Designing a minibinder against a hydrogenase maturation protease

The target is a hydrogenase maturation protease from Deinococci, possibly a single domain of it. Its site combines an exposed strand edge, aromatic side chains and neighboring loops dotted with charges.

Target sequence: MKDARSLLVLGVGNVFYGDEGAGVHLVHYLRQKFAFPEGVEIVDGGTLGWQLLNLIAEYDHVILVDAVCAPPGKVYRFDRDSIPDEIGYGKLSSHEWEVPDLLSAMDLYGDLPEVTCVAIGVRPLEFESGEIGVALTDTVRERMPALATVVVQEIERLGVALSDLRPELAADERFSAEEIVLTHA

Starting binder, 69 residues: MELTFEHEGKLIEAIAFYDDPDDPDSVTVQAFVIDDKDGTARIKSPASASVDSMDEDLIKAAAIEALAQ

In silico complex, binder last:
């Protein structure tokens, strides 16, 4: 049915809310920087919720790339078993979306792929923040190469070889909202 | 407020933030036990708590208590 190397790298977050878009920025970087073999997909999931269920269910392995409410700029890794049950990931993630509920529902039905989350810490938006838009804060942007390193390590741990098409491209490259929207279209 | 500290041999990281800019007495604390293998921080046992001020000692104590659950 599927190849044994079935891998989805799924970036999630809201690119219009500053650092909450870090996961989406990272997958756009990966798609520009690397060639990926057959059976490996790099997907900008945005803030899609239940629409991702069918996509996720098609893969043996999922790397979820996200922003979490944790000390800004630090890179974290956690496996599916470490994600708290009822309200855990929903409070952990820096943005409101339904992936934690989705993963919980899939776990109840016993058909969950292997999921590893790789995330970067971000400060939650506050009314006094004023940090709204596509641009990442300098603290998070400067740490995007560290996030990329961990995601690439996880991809390689799963036996996937990457071809670097753009050695000069750095993960902290600034993308405009226009550039990200065009790649969604 | 961001904190990193050890408690009973566990590395703990926490972030504290106001729930509402108009209510300084409503603070959420999100805390994690960290397993730092190969230089990559792995989140284990995340927990949340509430405190009534942005006070480092209260936040640390709340993090420790929440993680003990």
């Amino acid at each position: 049915m599927k190849d044994a190397r079935s891998l989805l790298v799924l970036g999630v977050g809201n690119v219009f809310y500053g650092d909450e878009g870090a996961g989406v920025h990272l997958v756009h970087y990966l798609r520009q920087k690397f060639a990926f073999p057959e059976g490996v997909e790099i997907v900008d999931g945005g803030t899609l919720g239940w629409q991702l269920l069918n996509l996720i269910a098609e893969y043996d392995h999922v790397i979820l790339v996200d922003a979490v409410c944790a000390p800004p700029g630090k890179v974290y890794r956690f496996d599916r078993d470490s994600i708290p049950d009822e309200i855990g990931y929903g409070k952990l993630s820096s943005h409101e979306w339904e992936v934690p509920d989705l993963l919980s529902a899939m776990d109840l039905y016993g058909d969950l792929p292997e999921v590893t989350c790789v995330a970067i810490g971000v400060r939650p938006l506050e009314f006094e923040s004023g940090e709204i838009g596509v641009a990442l804060t300098d603290t998070v942007r400067e740490r995007m190469p560290a996030l990329a390193t961990v995601v690439v390590q996880e991809i390689e741990r799963l036996g996937v070889a990457l071809s670097d098409l753009r050695p000069e491209l750095a993960a902290d490259e600034r993308f405009s909202a226009e550039e990200i929207v065009l790649t969604h279209a | 407020m961001e904190l990193t500290f050890e408690h009973e041999g566990k590395l703990i990281e926490a972030i504290a933030f106001y729930d509402d800019p108009d209510d300084p007495d409503s603070v959420t604390v999100q805390a994690f036990v960290i397993d730092d293998k190969d230089g990559t921080a792995r989140i284990k046992s995340p927990a949340s708590a509430s405190v009534d001020s942005m006070d480092e000692d209260l936040i640390k104590a709340a993090a420790i208590e929440a993680l003990a659950q």

Every structure here is modeled, and every binding outcome is a prediction drawn from the modeled interface, with nothing measured. Each variant is built on, and compared with, the best design so far, called the baseline. Substituted residues always belong to the binder, and the partners they touch to the target.

1. What follows from Tyr18Lys and Arg42Glu, when Tyr18 only grazes Glu126 and Arg42 lies against the like-charged Arg77? Prediction: a gain, and both substitutions enter the baseline. Glu42 forms a salt bridge with Arg77, despite nearing the acidic Asp79. Lys18 contacts Phe127 and hydrogen-bonds through its backbone to Glu126. Turning repulsion into attraction plausibly helps, though either substitution could be responsible.

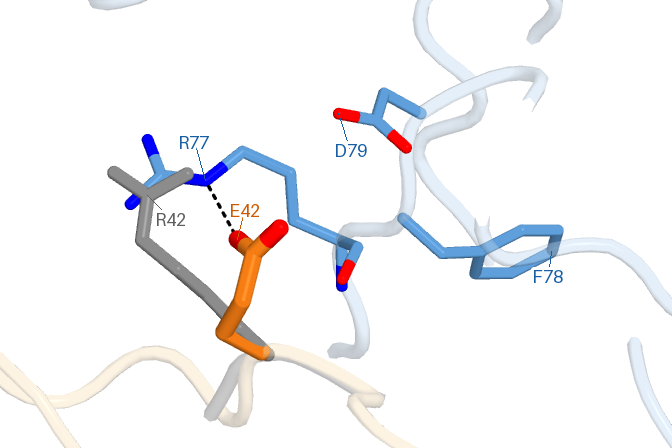
Arg42Glu beside target Arg77, Phe78 and Asp79, with the old side chain gray, the new one orange and target residues blue. These views use one predicted model apiece and draw its polar contacts as dashes; the description keeps to bonds found in a majority of the models.

2. Ile43 rests on Tyr76 and Phe78 and pairs its backbone with Arg77. What does Ile43Val do? Prediction: it is beneficial, and Val43 is carried forward. Valine keeps those contacts and adds a backbone hydrogen bond to Ser82, while binder Phe32 reaches Tyr76 and Phe78. A smaller side chain that is still beta-branched probably preserves the strand and lets the surfaces settle closer.

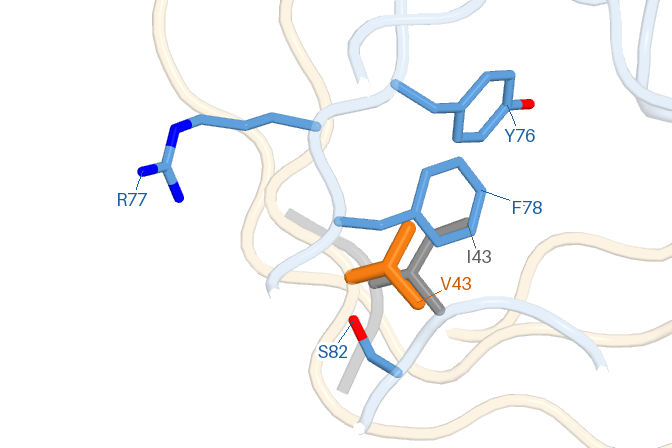
Ile43Val with target Tyr76, Arg77, Phe78 and Ser82.

3. How do Glu2Tyr, Ala41Phe, Glu42Ala and Val43Tyr fare together? Glu2 touches Pro71 and Pro72 and salt-bridges Arg123, while residues 41 to 43 run along the target strand around Arg77. Prediction: a large loss, with no reliable binding pose. The variant removes salt-bridging acids and puts rings where small side chains fit, so lost attraction and crowding may both contribute.

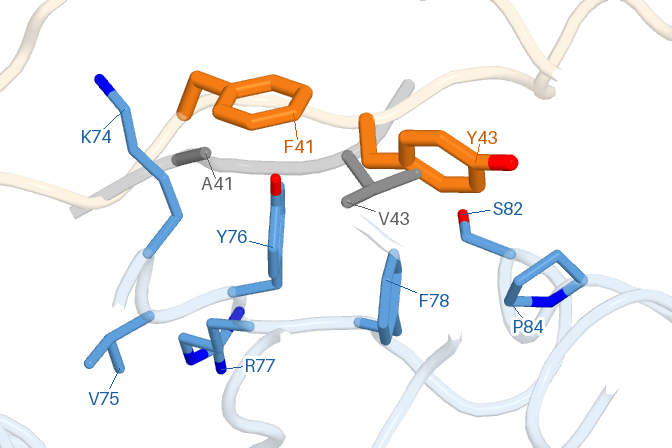
Val43Tyr and Ala41Phe along target Lys74 to Phe78.

4. Asp20 salt-bridges Lys91, Thr28 has no lasting partner, Ile34 brushes Lys74 and Tyr76, and Val43 sits on Tyr76 and Phe78. What comes of Asp20Phe, Thr28Leu, Ile34Met and Val43Met? Prediction: the complex is strongly destabilized. Leu28 reaches Lys91, but Phe20 finds no partner and Met34 hardly meets Tyr76. Met43 loses the Ser82 bond, and binder Lys18 leaves Glu126 and Phe127. These scattered losses suggest a shifted fit.

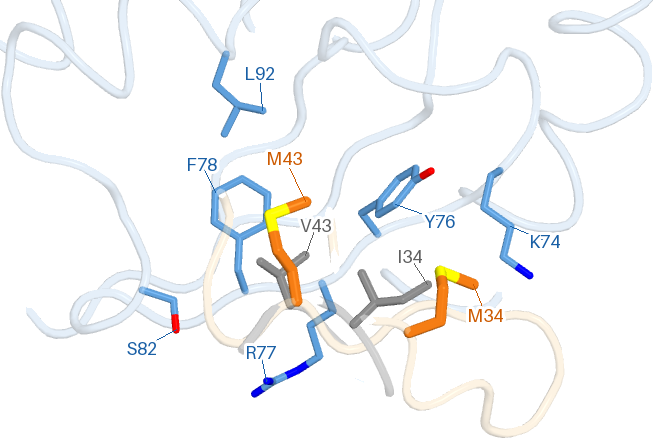
Val43Met and Ile34Met near target Lys74, Tyr76, Phe78 and Ser82.

5. What about Glu2Lys, Ala41Gln, Glu42His and Val43Leu? The glutamates pair with Arg123 and Arg77, and Ala41 and Val43 both lean on Tyr76. Prediction: binding is far weaker, and the binder cannot be placed with confidence. Lysine would face a like charge, histidine cannot replace an acid, and longer side chains may obstruct strand pairing.

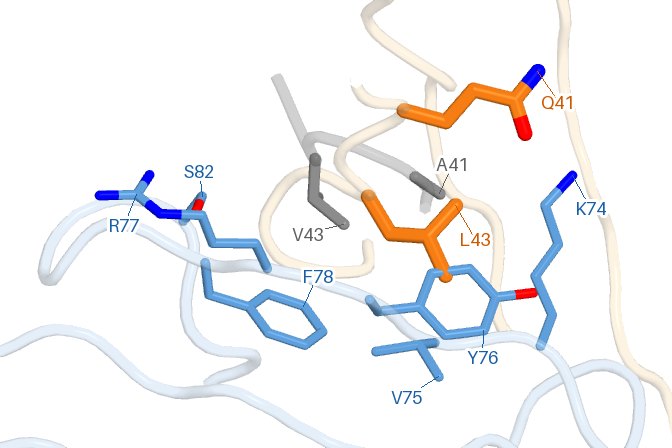
Val43Leu and Ala41Gln, overlaid on the baseline pose, along target Lys74 to Phe78.

6. Glu13 salt-bridges Lys74 and hydrogen-bonds to Tyr76, while Phe32 nestles against Val68, Tyr76, Phe78 and Pro84. What is the effect of Glu13Val with Phe32Arg? Prediction: strongly negative, with no dependable pose. Placing arginine in a hydrophobic patch is likely costly, and valine's side chain cannot hydrogen-bond to Tyr76.

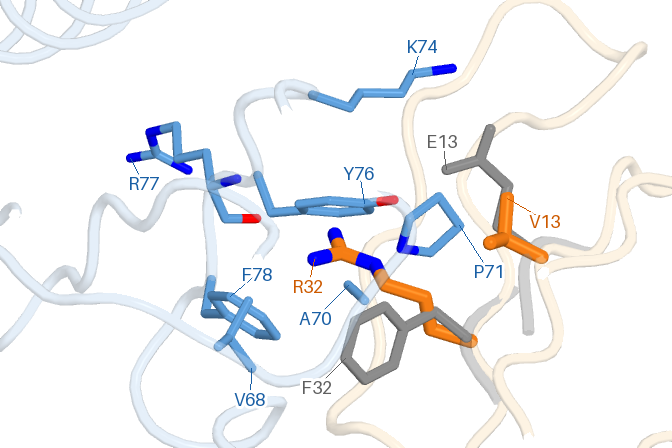
Phe32Arg and Glu13Val, overlaid on the baseline pose, near target Val68, Lys74, Tyr76 and Phe78.

7. How does Glu2Lys perform alongside Pro24Asp, given that Glu2 pairs with Arg123 and Pro24 touches Phe127? Prediction: the pair is highly deleterious, leaving the binder's placement uncertain. Charge reversal beside Arg123 is a reasonable suspect, although giving up a rigid loop proline could also matter.

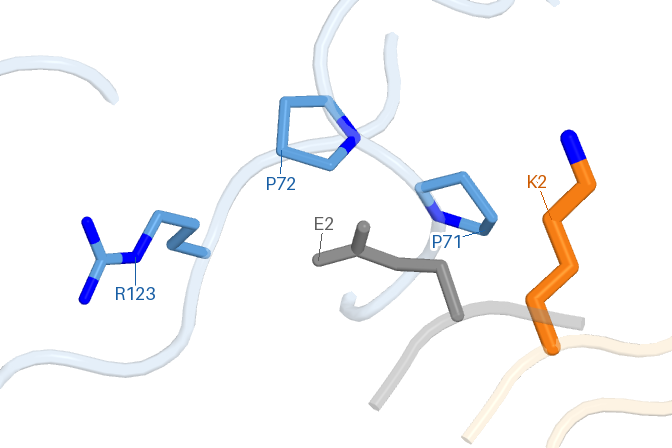
Glu2Lys beside target Pro71, Pro72 and Arg123.

8. Phe17 lies against Cys69, Pro124 and Glu126, and Gln30 hydrogen-bonds to the Cys69 backbone. Where do Phe17Met and Gln30Ile lead? Prediction: to a large loss, without a trustworthy pose. Methionine is greasy but lacks a flat ring, and isoleucine has no polar tip, so both packing and hydrogen bonding may suffer.

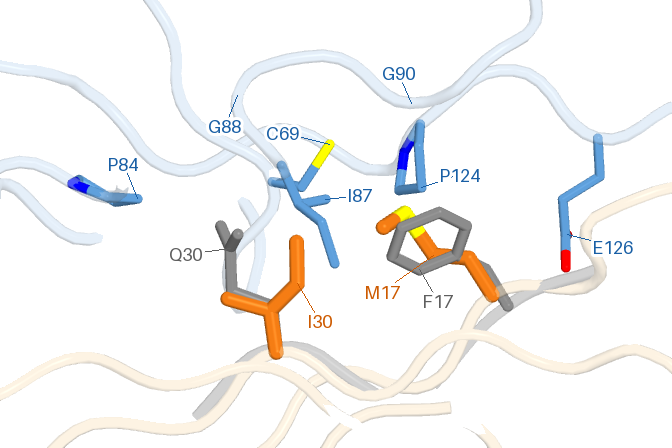
Phe17Met and Gln30Ile, overlaid on the baseline pose, near target Cys69, Gly88 and Pro124.

9. What happens with Glu2Val, Asp19Gln, Thr28Phe and Gln30Met? Glu2 pairs with Arg123, Asp19 and Gln30 bond to the backbones of Lys91 and Cys69, and Thr28 makes no steady contact. Prediction: the variant binds much more weakly, and no clear pose emerges. Trading polar partners for nonpolar ones at positions 2 and 30 may be to blame, but their share cannot be separated out.

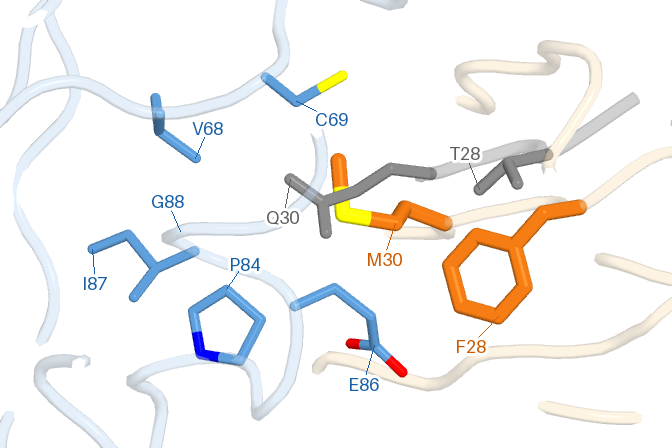
Gln30Met and Thr28Phe near target Val68, Cys69 and Glu86 to Gly88.

10. Asp20 rests against Lys91 and forms a salt bridge with it. What does Asp20Asn change? Prediction: it is neutral, and the baseline keeps Asp20. Asn20 only skims Lys91 and Phe127. The salt bridge therefore seems to add little, perhaps because water competes for these loop charges.

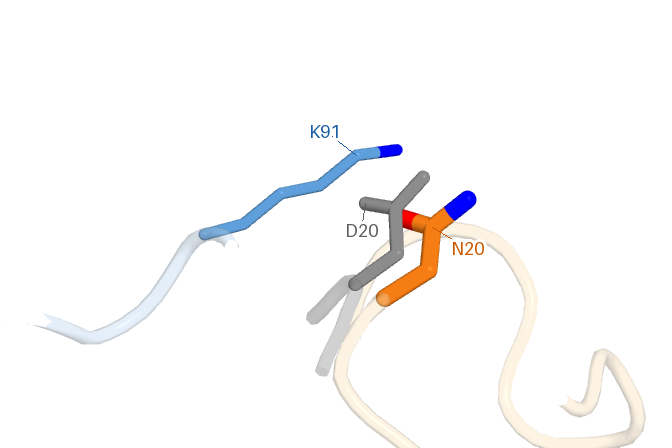
Asp20Asn beside target Lys91.

11. How do Phe17Leu and Gln30Lys compare with the ring on Pro124 and the amide bonded to Cys69? Prediction: they greatly destabilize the complex, and the model offers no firm pose. Leucine may cover the proline less well, and lysine brings a charge where a neutral amide sat.

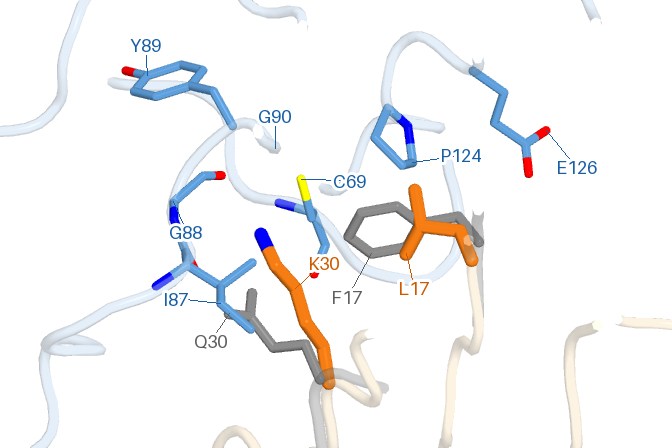
Gln30Lys and Phe17Leu, overlaid on the baseline pose, near target Cys69, Gly88 and Pro124.

12. Ile15 contacts Cys69, Ala70 and Pro124, and Val43 makes backbone bonds to Arg77 and Ser82. What results from Ile15Leu with Val43Pro? Prediction: a strongly negative effect. Leu15 exchanges Pro124 for Pro71 and Arg123. Pro43 still touches Tyr76 and Phe78 but loses both backbone bonds. Proline has no amide hydrogen and distorts strands, which makes it the likelier cause.

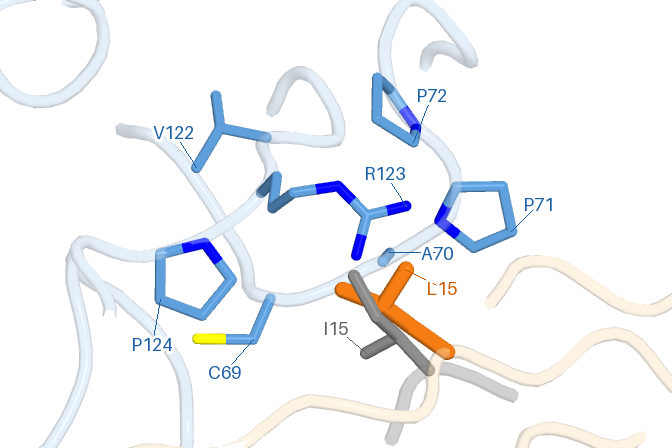
Ile15Leu among target Cys69, Ala70, Pro71, Arg123 and Pro124.

13. Pro24 touches Phe127, Asp36 salt-bridges Lys74, Ala41 pairs with the Val75 and Arg77 backbones, and Ser50 has no regular partner. What do Pro24Asp, Asp36Asn, Ala41Pro and Ser50Asp bring? Prediction: a loss. Asp24, Asn36 and Asp50 make no lasting contacts, and Pro41 keeps the Arg77 bond but drops Val75. Frayed strand pairing and the missing salt bridge may share the cost.

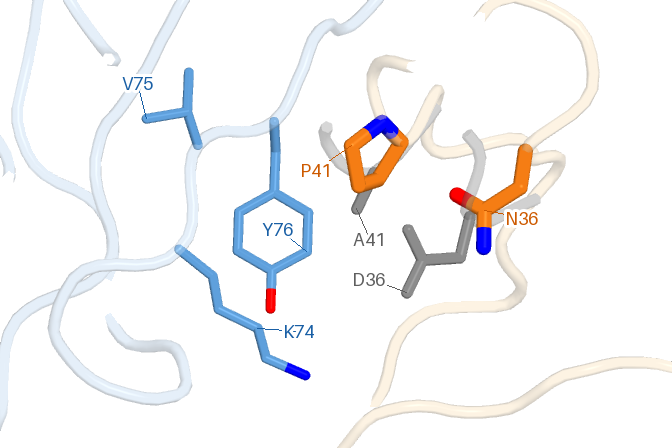
Ala41Pro and Asp36Asn beside target Lys74, Val75 and Tyr76.

14. What is the outcome of Glu13Ser, Ser45Lys, Ser50Lys and Val51Ala? Glu13 engages Lys74 and Tyr76, while the others have no steady partners. Prediction: tighter binding, and all four join the baseline. Ser13 keeps the Tyr76 hydrogen bond without the salt bridge, Lys45 and Ala51 stay free, and Lys50 approaches the like-charged Lys91. These contacts do not explain the gain, though binder Ser48 now bonds to Glu86, Asp19 reaches Leu92 and Ala41 meets Lys74.

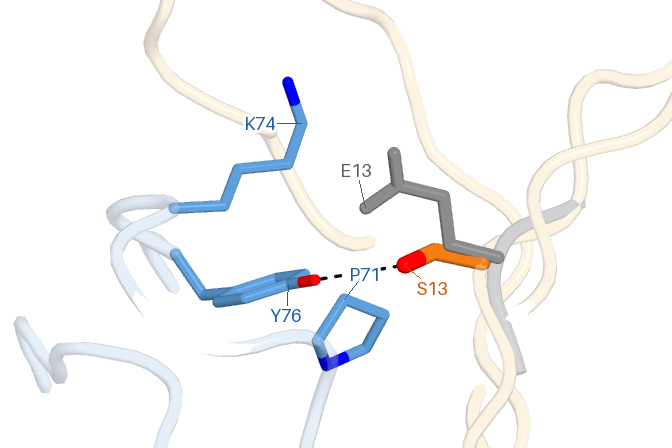
Glu13Ser near target Pro71, Lys74 and Tyr76.

15. Ala14 grazes Pro71, Lys18 bonds to Glu126, Asp19 fits along Gly90 to Leu92, and Glu42 pairs with Arg77. How do Ala14Lys, Lys18Tyr, Asp19Ile and Glu42Arg play out? Prediction: they are severely deleterious, with no convincing pose. Undoing the first variant's substitutions presumably restores repulsion at Arg77, and isoleucine cannot copy aspartate's hydrogen bond to the Lys91 backbone.

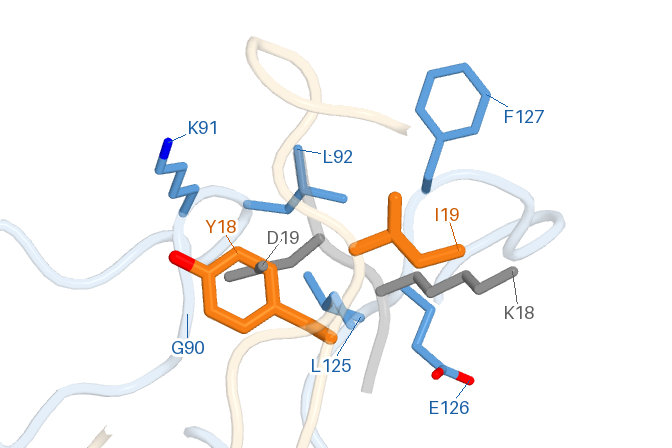
Lys18Tyr and Asp19Ile, overlaid on the baseline pose, near target Gly90 to Leu92, Glu126 and Phe127.

16. What does Phe17Glu do alone, where the ring contacts Cys69, Gly90, Pro124 and Glu126? Prediction: binding is much weaker, and no pose is credible. This substitution suffices for the loss, probably because it removes nonpolar packing and sets an acid beside Glu126.

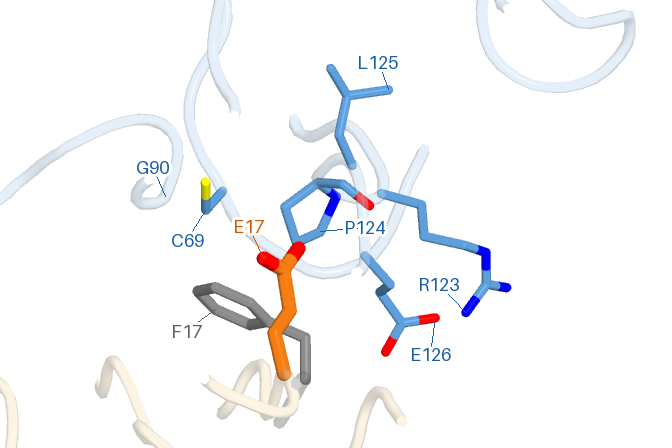
Phe17Glu, overlaid on the baseline pose, near target Cys69, Gly90, Pro124 and Glu126.

17. Glu2 pairs with Arg123, Phe17 covers Pro124, Asp19 bonds to Lys91, and Phe32 touches Val68, Tyr76 and Phe78. What follows from Glu2Trp, Phe17Asn, Asp19Ser and Phe32Ile? Prediction: a large loss, with the binding geometry unresolved. Both phenylalanines and both acids go at once, so several contacts probably weaken together.

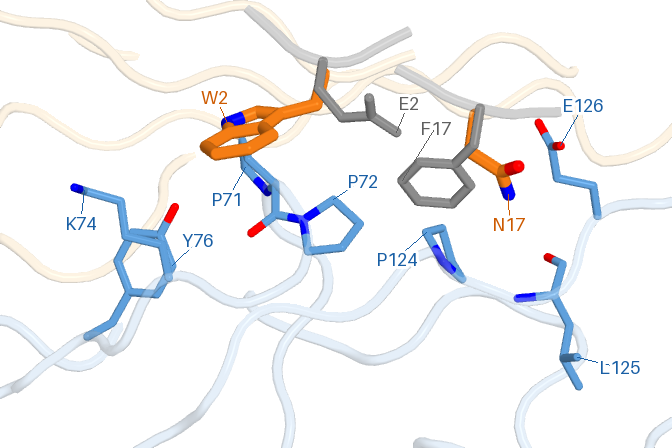
Glu2Trp and Phe17Asn, overlaid on the baseline pose, near target Pro71, Pro72, Pro124 and Glu126.

18. In this baseline, Gln30 hydrogen-bonds to the Gly88 backbone. How does Gln30Tyr fare? Prediction: the effect is strongly negative, and the pose is left in doubt. Tyrosine can hydrogen-bond, but its rigid ring may not fit here. Since variants with isoleucine, methionine and lysine also lose, a flexible, neutral polar side chain appears preferred.

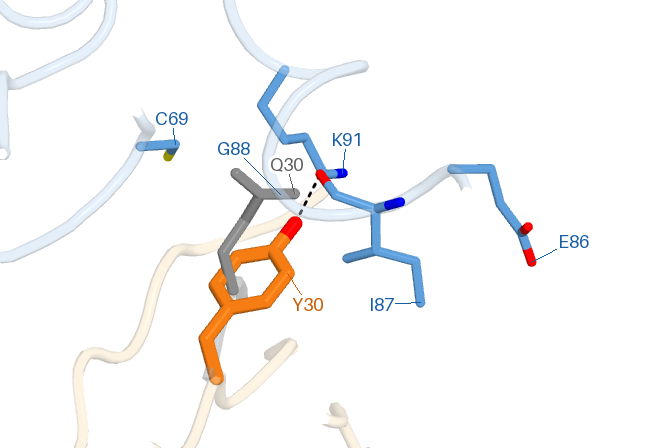
Gln30Tyr near target Cys69, Glu86 to Gly88 and Lys91.

The best design is variant 14, which carries Glu13Ser, Tyr18Lys, Arg42Glu, Ile43Val, Ser45Lys, Ser50Lys and Val51Ala. It is predicted to bind far more tightly than the starting design, through a confidently modeled interface.

Final sequence: MELTFEHEGKLISAIAFKDDPDDPDSVTVQAFVIDDKDGTAEVKKPASAKADSMDEDLIKAAAIEALAQ

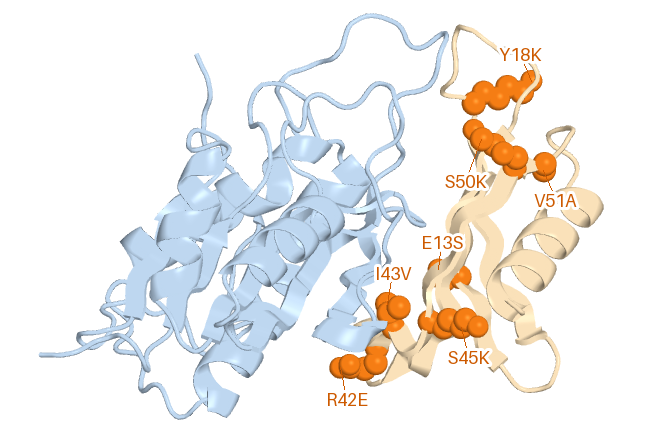
The final complex, with the target pale blue, the binder pale orange and side chains that differ from the start as orange spheres.

What, then, does this target want? The predictions favor a binder strand paired with target Val75 and Arg77, with small Ala41, acidic Glu42 facing Arg77, and compact Val43 on Tyr76 and Phe78. They favor aromatic Phe17 against target Pro124 and Phe32 on the hydrophobic patch, with Ile15 adding nonpolar contact. Around these, Gln30 and Asp19 bond to the target's loop backbone and Glu2 pairs with Arg123. The salt bridges from binder positions 13 and 20 appear dispensable.

The predictions disfavor proline or bulk at binder positions 41 and 43, positive charges facing target Arg77 or Arg123, and charges replacing either phenylalanine. Single substitutions support the preferences for Phe17, Gln30 and Val43, while the others are inferred from contacts and combined changes.